# Designing an antibody Fv against the chemotaxis protein CheW

The target is purine-binding chemotaxis protein CheW from Calditrichota.

Target sequence: MKRNEQEWMELTIFQVADVSCAMDILNIKEIIKHLEITRVHNAPPYIRGVASLRGEIITVVDVREKFGFDPIPLNEDMRIIVTSYRGENTGLLVDRVLDVHMVDVDAMEPLASNINGINRDFFSGIYKMESGLAAVLNTEALLQGDSKLNEHVR

Starting Fv, numbered sequentially along the heavy (H:) and light (L:) chains: VH: QVQLLESGGGLVQPGRSLRLSCAASGFTLNSLASHWVRQPPGKGLEWVSGSRIIGDSTVYADSVKGRFTISRDSAKNSLHLQMNSLRVEDTALYYCAKDDNGDDPYNVHRRGLAIWGQGTMVTVSS VL: AIRMTQSPSSLSASVGDRVTITCRASQSIRFFLNWYQQKPGKAPNLLIYAADSLQSGVPSRFSGSGSGTDFTLTISSLQPEDFATYYCQQDFNALLTFGGGTKVEIK

Predicted complex (target, then binder):
Amino acid sequence: MKRNEQEWMELTIFQVADVSCAMDILNIKEIIKHLEITRVHNAPPYIRGVASLRGEIITVVDVREKFGFDPIPLNEDMRIIVTSYRGENTGLLVDRVLDVHMVDVDAMEPLASNINGINRDFFSGIYKMESGLAAVLNTEALLQGDSKLNEHVR
Amino acid sequence: QVQLLESGGGLVQPGRSLRLSCAASGFTLNSLASHWVRQPPGKGLEWVSGSRIIGDSTVYADSVKGRFTISRDSAKNSLHLQMNSLRVEDTALYYCAKDDNGDDPYNVHRRGLAIWGQGTMVTVSS
Amino acid sequence: AIRMTQSPSSLSASVGDRVTITCRASQSIRFFLNWYQQKPGKAPNLLIYAADSLQSGVPSRFSGSGSGTDFTLTISSLQPEDFATYYCQQDFNALLTFGGGTKVEIK
């Protein structure tokens, strides 16, 4: 029995519009507070743009757009969650980051249906908090197709 | 202005105890993982123990497990290492070190040990 | 515990040389690999975190690469102040481990 990976995980809790989301901390390289995003002409709507992270250009995905919400202007509460996908760093623009929870992996429940009209394939499960439900993000499913953009934007 | 300052080192006999302290100034210890790292004279770095506020967890290297206890005093903004049943092999310079939480106090993701104290020397000898 | 193996254990180089240091983990640690520089009598200094992210204030001649089990620290043009010992360290899990170190000496 693997005690340190099979029984517990750490989840970062964040908001996208009215949806409480969670992401395994092991999928996060860093969280960026200050956002200078340059718009990319002809990119899909869910690509907010690109940002320079210490000289590296990263694609910034607008998670609101991916979930089917209207985008909003950048504000001070927003964060970019930097993750690695197919060997490249990708930014996830979210409305705000709230907390980190240590959770029992066995306490996660599968999704049976879409959440608030959002494609359930974007999530790997749900976690019940005292304050409500958090939908655990499936980052691989969320980022499918972004490699095609990187080939054209480059 | 951000500092970690270790104290409590000294010369002790095998089997005795010491308590190390690490005082933080210019920031609060309560938002990040904090660690003890030791370096025997002329040798490399060896992690000893860590404490994380989130999840209230403590972890120990096998070489010290059961003998050392890491603890945190939020009122004094300090980290401590209680070292019992000391051995000659515990002789080392003991550093206090912590992760950098960047500009966001809630950013608890792993960004390396960016902040180090100067160390306090522990010598275990008869 | 995850074993970290650095190569070489020491090397001699001249100012201006390109220096490459490697670190291998006994299992995949994804990108959870940090690099430190330590000069005699000083505490370690963080250079690189998350495999390839340059710490604030560190010169751009330092770079990191790799993922999974194999990682590299590169100094593109060695400077006199870069003669030091370098350590890799994983933070994939809560049981942090350091590599054995690589001493970079003047030739």
């Amino acid at each position: 029995m693997k005690r340190n990976e099979q029984e517990w995980m750490e989840l970062t809790i964040f908001q996208v519009a009215d949806v409480s989301c969670a992401m395994d901390i092991l999928n996060i390289k860093e969280i960026i507070k200050h956002l200078e995003i340059t718009r990319v002409h002809n990119a899909p709507p869910y690509i907010r743009g690109v940002a320079s992270l210490r000289g590296e250009i990263i694609t910034v995905v607008d998670v609101r757009e991916k979930f089917g919400f209207d985008p909003i202007p950048l504000n001070e509460d927003m964060r970019i969650i930097v993750t690695s996908y197919r060997g490249e760093n990708t930014g996830l623009l979210v409305d705000r980051v709230l907390d980190v929870h240590m959770v029992d992996v066995d306490a996660m429940e599968p999704l049976a249906s879409n959440i608030n009209g959002i494609n359930r394939d974007f999530f790997s499960g749900i976690y019940k908090m005292e304050s409500g439900l958090a939908a655990v993000l499936n980052t691989e499913a969320l980022l499918q197709g972004d490699s095609k953009l990187n080939e054209h934007v480059r | 202005q951000v500092q970690l300052l270790e104290s409590g080192g000294g010369l002790v006999q095998p089997g005795r105890s010491l308590r190390l302290s690490c005082a933080a100034s210019g920031f609060t210890l309560n938002s990040l993982a904090s660690h003890w790292v030791r370096q025997p004279p002329g040798k490399g770095l060896e992690w000893v123990s860590g404490s994380r506020i989130i999840g209230d967890s403590t972890v120990y290297a096998d070489s010290v497990k059961g003998r050392f206890t890491i603890s945190r005093d939020s009122a004094k903004n300090s980290l401590h290492l209680q070292m019992n049943s000391l051995r000659v092999e515990d002789t080392a310079l003991y550093y206090c070190a912590k992760d950098d939480n960047g500009d966001d106090p809630y950013n608890v993701h792993r960004r390396g040990l960016a902040i180090w104290g100067q160390g306090t020397m522990v010598t275990v000898s008869s | 515990a995850i074993r970290m193996t650095q190569s070489p254990s020491s090397l001699s180089a001249s100012v201006g040389d390109r220096v490459t240091i490697t670190c291998r983990a006994s299992q995949s640690i994804r990108f959870f690999l940090n690099w430190y520089q330590q000069k005699p009598g000083k505490a370690p200094n963080l250079l690189i975190y998350a495999a390839d992210s340059l710490q604030s204030g560190v010169p751009s001649r330092f770079s990191g690469s790799g993922s999974g089990t194999d990682f590299t620290l590169t100094i593109s043009s060695l400077q006199p102040e870069d003669f030091a010992t370098y350590y890799c360290q994983q933070d994939f899990n809560a049981l942090l481990t350091f590599g054995g170190g690589t001493k970079v000496e003047i030739k």

All structures and binding effects described here are computed predictions, and none has been measured.

## H:Arg110 to Val and L:Phe32 to Tyr

What happens when CDR-H3 trades arginine for valine and a CDR-L1 ring gains a hydroxyl?

Prediction: The candidate ranks worse than its parent, the starting design. Neither has a reliable placement on CheW, so contacts cannot explain the difference.

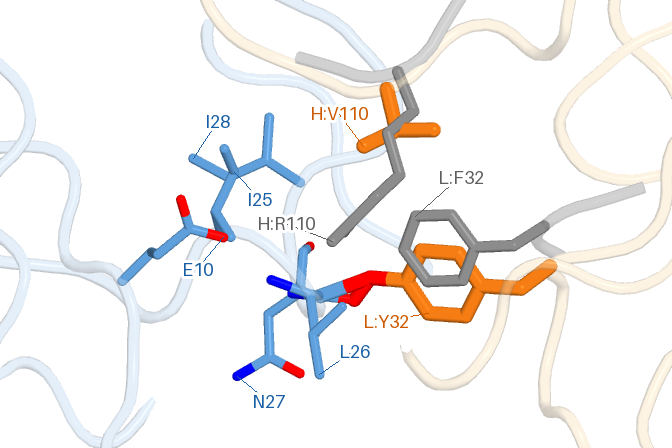
H:Arg110 to Val and L:Phe32 to Tyr with target Glu10 and Ile25 through Ile28; in close-ups, old side chains are gray, new ones orange and target residues blue. Here and below, any dashes link polar atoms that lie close in one sampled model; only those that persist from model to model count as bonds in the text.

## H:His109 to Gln and L:Phe31 to Tyr

How does an amide in CDR-H3 fare alongside a more polar ring in CDR-L1?

Prediction: This pair is expected to hurt. The binding mode stays uncertain, and the two effects cannot be separated.

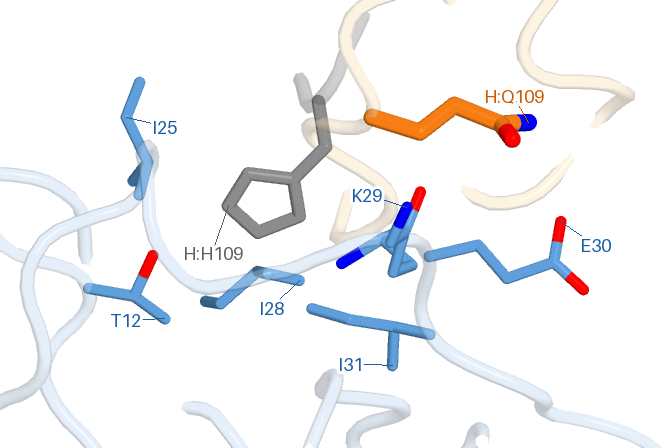
H:His109 to Gln with target Thr12, Ile25 and Ile28 through Ile31.

## L:Tyr49 to Leu and L:Ser53 to Glu

What follows from removing a framework aromatic ring and adding an acid to CDR-L2?

Prediction: Predicted binding is reduced. With no dependable model of the complex, the cause remains open.

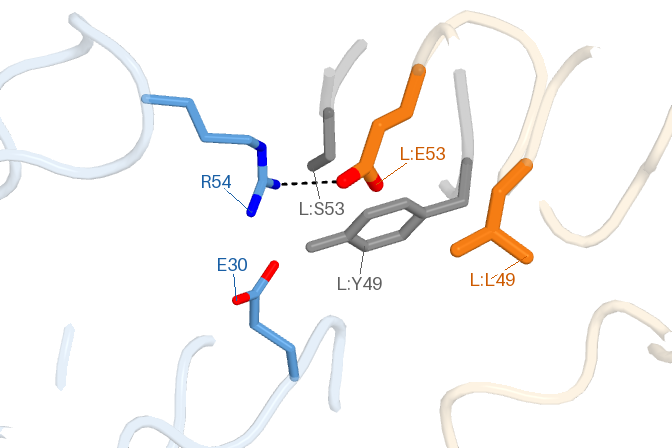
L:Tyr49 to Leu and L:Ser53 to Glu with target Glu30 and Arg54.

## H:His109 to Arg

How does a long, positive side chain compare with this CDR-H3 histidine?

Prediction: It ranks worse. The lone replacement shows that histidine is preferred to arginine in this parent, though no trustworthy contacts reveal why.

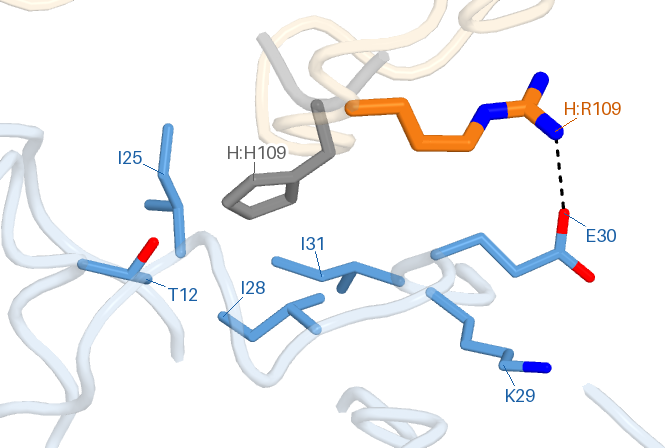
H:His109 to Arg with target Thr12, Ile25 and Ile28 through Ile31.

## H:His109 to Phe and L:Phe92 to Lys

What if CDR-H3 gains a nonpolar ring while CDR-L3 exchanges one for a positive charge?

Prediction: Together they are expected to hurt. The placement is still unresolved, and either replacement could be responsible.

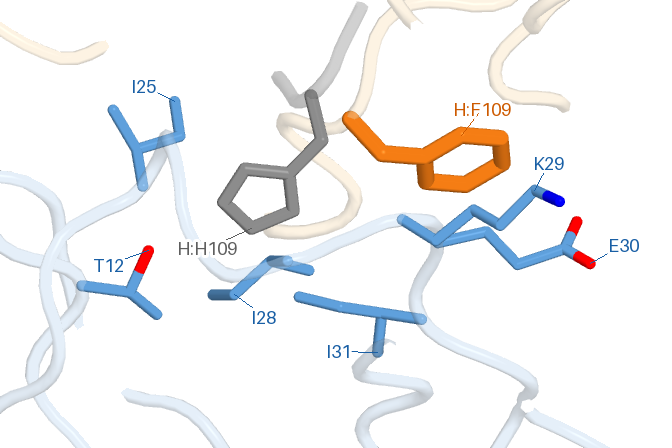
H:His109 to Phe with target Thr12, Ile25 and Ile28 through Ile31.

## H:Ile54 to Thr

What does a smaller, polar branched residue do in CDR-H2?

Prediction: Predicted binding is about unchanged, and the complex remains poorly defined. The starting design stays the parent.

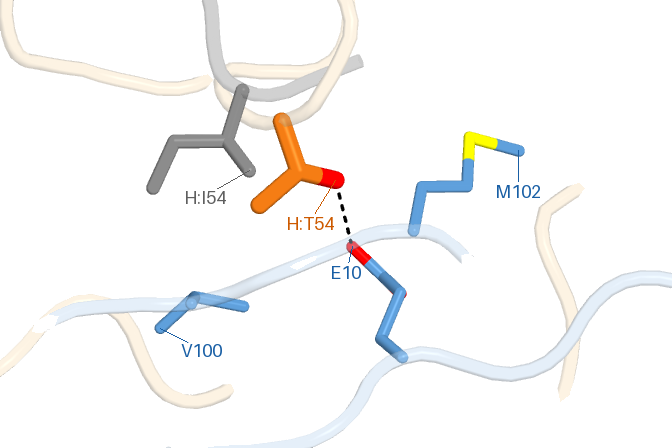
H:Ile54 to Thr with target Glu10, Val100 and Met102.

## H:Asp104 to Glu and H:Tyr106 to Glu

How does CDR-H3 respond to lengthening one acid and introducing another?

Prediction: The candidate ranks better and becomes the parent. The Fv now adopts a credible position, in which H:Glu106 forms a salt bridge with target Arg79 and rests against target Ile31. H:Glu104 makes no consistent contact.

Glutamate plausibly suits position 106 because its carboxylate complements the arginine while its methylene groups can lie against a nonpolar neighbor. Since the replacements arrive together, neither earns the credit alone.

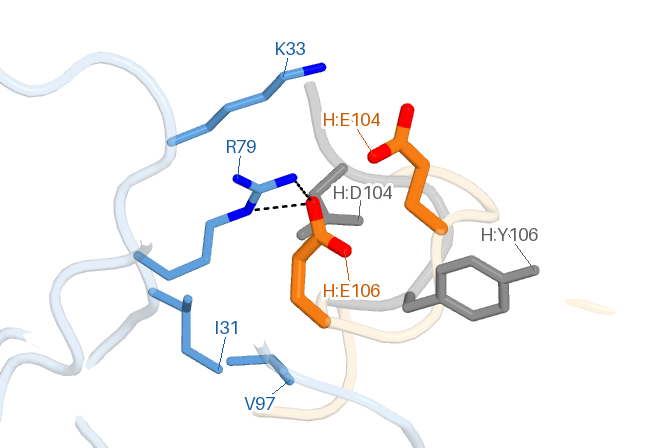
H:Asp104 to Glu and H:Tyr106 to Glu with target Ile31, Lys33, Arg79 and Val97.

## H:Pro105 to Thr and L:Tyr49 to Met

What comes of replacing the proline between those glutamates and putting methionine in the light framework?

Prediction: The result ranks far worse. In the parent, H:Pro105 lies against target Leu98 and L:Tyr49 hydrogen-bonds to target Glu30. The candidate has no reliable placement.

Methionine lacks the hydroxyl for that bond, and losing proline may loosen CDR-H3. Either could account for the drop.

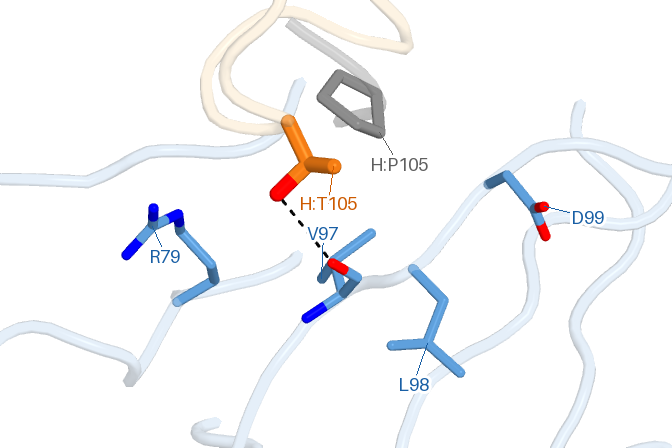
H:Pro105 to Thr with target Arg79, Val97, Leu98 and Asp99.

## L:Ser53 to Leu

What is the effect of a larger, nonpolar residue at this CDR-L2 position?

Prediction: Predicted binding is greatly improved, and this candidate becomes the parent. The serine's hydrogen bond to target Arg54 gives way to leucine packing against target Lys29 and target Leu53. Lysine has a long hydrocarbon stem, so these two residues offer a nonpolar surface that leucine probably covers better.

Contacts also change elsewhere. H:Arg111 gains a salt bridge with target Glu30, though it approaches the like-charged target Arg54, and H:Pro105 meets target Asp99. H:Ile54, H:Glu106 and H:His109 lose their packing against target Met102, Ile31 and Lys29, respectively.

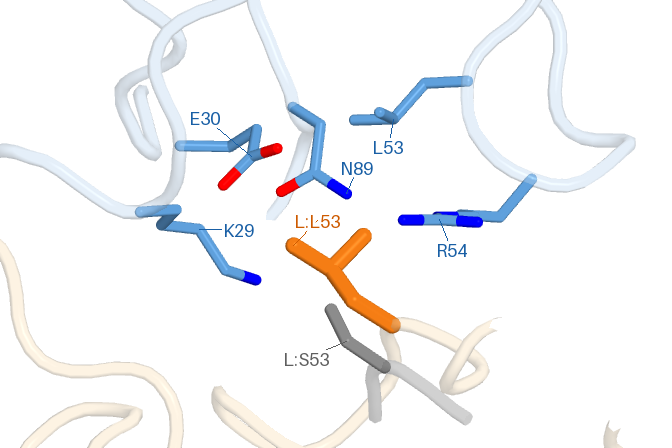
L:Ser53 to Leu with target Lys29, Glu30, Leu53, Arg54 and Asn89.

## H:Ser57 to Ala

What does removing a hydroxyl from CDR-H2 do?

Prediction: The ranking is about the same, so the parent stays. Neither side chain steadily touches CheW, which may explain the indifference. Elsewhere, H:Ile54 regains target Met102 and L:Arg30 hydrogen-bonds to the backbone of target Leu26, without evident benefit.

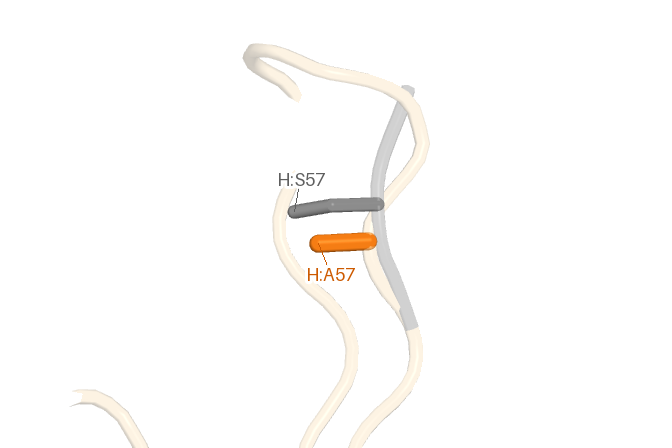
H:Ser57 to Ala, with no target residue near enough to draw.

## L:Phe32 to Leu

How does a branched aliphatic side chain compare with this CDR-L1 ring?

Prediction: Leucine is expected to help and is carried forward. Both residues touch target Leu26. With leucine present, H:Arg110 also packs against that residue, L:Arg30 forms a salt bridge with target Asp24, and H:Ile54 contacts target Met102.

The smaller side chain may preserve the nonpolar contact while letting neighboring residues settle closer.

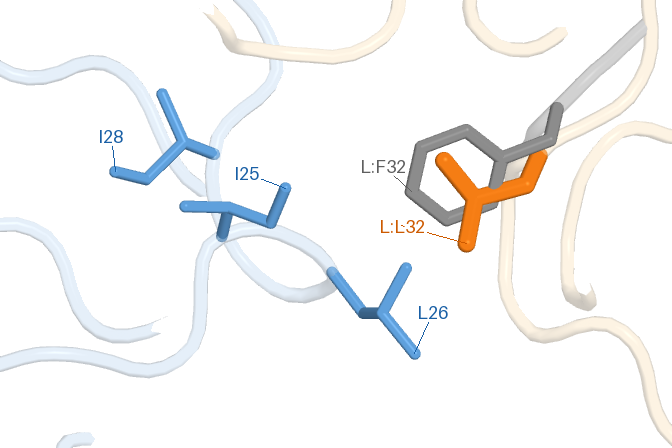
L:Phe32 to Leu with target Ile25, Leu26 and Ile28.

## H:Arg111 to Glu and L:Tyr49 to Glu

What happens when acids go into both CDR-H3 and the light framework?

Prediction: Predicted binding is sharply reduced. In the parent, H:Arg111 pairs with target Glu30 despite the nearby target Arg54. L:Tyr49 hydrogen-bonds to both and also lies against the arginine.

In the candidate, the Fv shifts. H:Glu111 forms salt bridges with target Lys2 and Arg3 but sits near the like-charged target Glu10, and L:Glu49 only grazes target Arg54. H:Arg110 loses its salt bridge with target Glu10 and its contact with target Leu26. The new charge pairs apparently cannot offset the disruption, although each replacement's share is unknown.

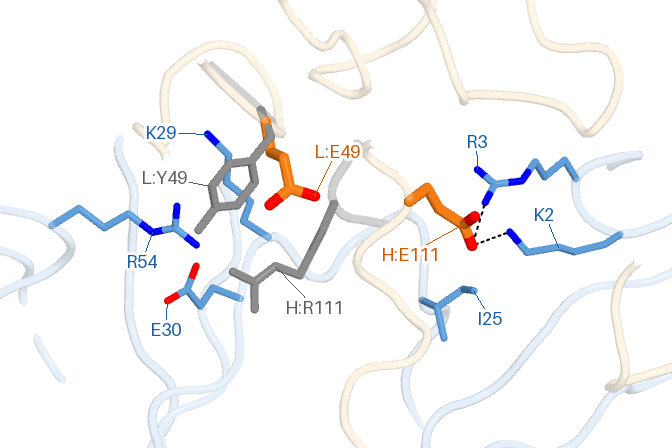
H:Arg111 to Glu and L:Tyr49 to Glu with target Lys2, Arg3, Ile25, Lys29, Glu30 and Arg54.

## L:Asp52 to Leu

How does a second leucine, next to L:Leu53, fare in CDR-L2?

Prediction: This candidate ranks far worse. The aspartate forms a salt bridge with target Lys29, and with leucine the complex is no longer reliably modelled. That lysine seems to need a partner for its charged tip as well as cover for its stem.

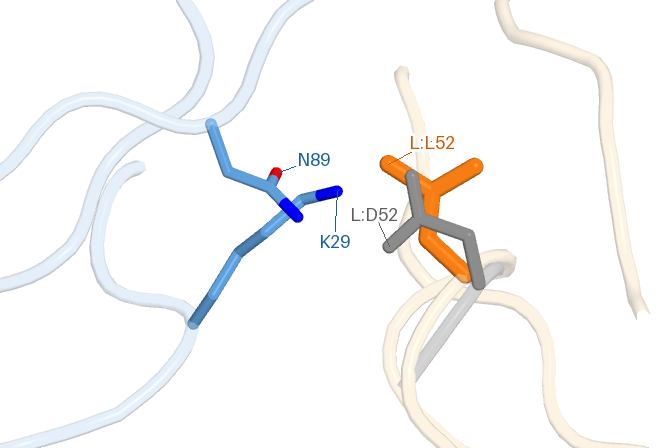
L:Asp52 to Leu, overlaid on the parent's pose, with target Lys29 and Asn89.

## L:Leu32 to Ile

What difference does moving the side chain's branch point make in CDR-L1?

Prediction: Predicted binding is essentially unchanged, and leucine is retained. Both isomers contact target Leu26, suggesting that either aliphatic shape fits. A new contact between H:His109 and target Glu30 brings no clear advantage.

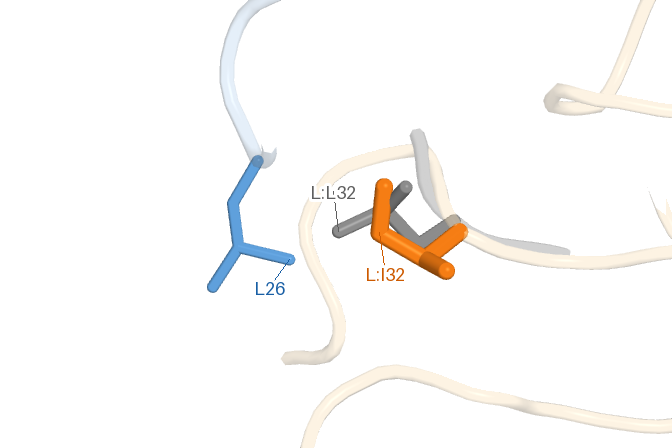
L:Leu32 to Ile with target Leu26.

## The resulting design

The best design combines H:Asp104 to Glu, H:Tyr106 to Glu, L:Ser53 to Leu and L:Phe32 to Leu. It ranks far better than the start, and its interface is confidently predicted.

Final sequence: VH: QVQLLESGGGLVQPGRSLRLSCAASGFTLNSLASHWVRQPPGKGLEWVSGSRIIGDSTVYADSVKGRFTISRDSAKNSLHLQMNSLRVEDTALYYCAKDDNGDEPENVHRRGLAIWGQGTMVTVSS VL: AIRMTQSPSSLSASVGDRVTITCRASQSIRFLLNWYQQKPGKAPNLLIYAADLLQSGVPSRFSGSGSGTDFTLTISSLQPEDFATYYCQQDFNALLTFGGGTKVEIK

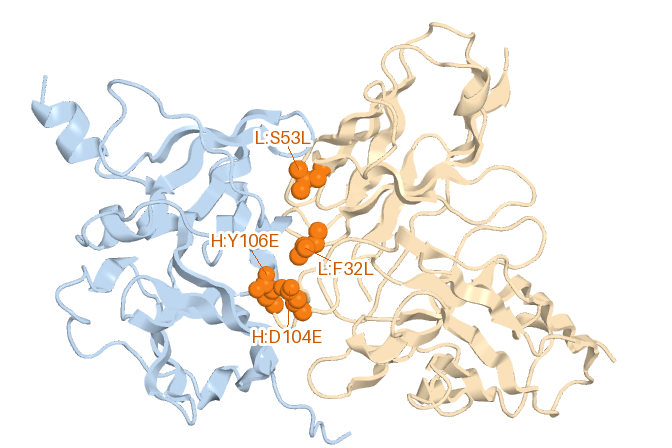
The whole final complex, with the target pale blue, the binder pale orange and side chains that differ from the start as orange spheres.

## What CheW wants from a binder

The predictions favor nonpolar cover paired with matching charges, centered on target Leu26 through Ile31. Single replacements give the clearest evidence: leucine at L:53 against target Lys29 and Leu53, aspartate at L:52 for that lysine's charge, and leucine or isoleucine at L:32 against target Leu26.

In the final model, H:Glu104 and H:Glu106 pair with target Lys33 and Arg79, while H:Arg110, H:Arg111 and L:Arg30 pair with target Glu10, Glu30 and Asp24, respectively. L:Tyr49 hydrogen-bonds to target Glu30 and Arg54. Further packing comes from L:Phe31 at target Asn27 through Lys29, L:Phe92 at target Leu26, H:His109 at target Ile28 and Ile31, and H:Ile54, H:Pro105 and H:Val108 along the target strand from Asp99 to Met102. Most of these roles are not tested individually.

The predictions argue against a nonpolar residue at L:52 and, in the starting design, arginine at H:109. They also caution against replacing L:Tyr49 or H:Pro105 and against reversing the charge of H:Arg111, although that evidence comes only from paired replacements.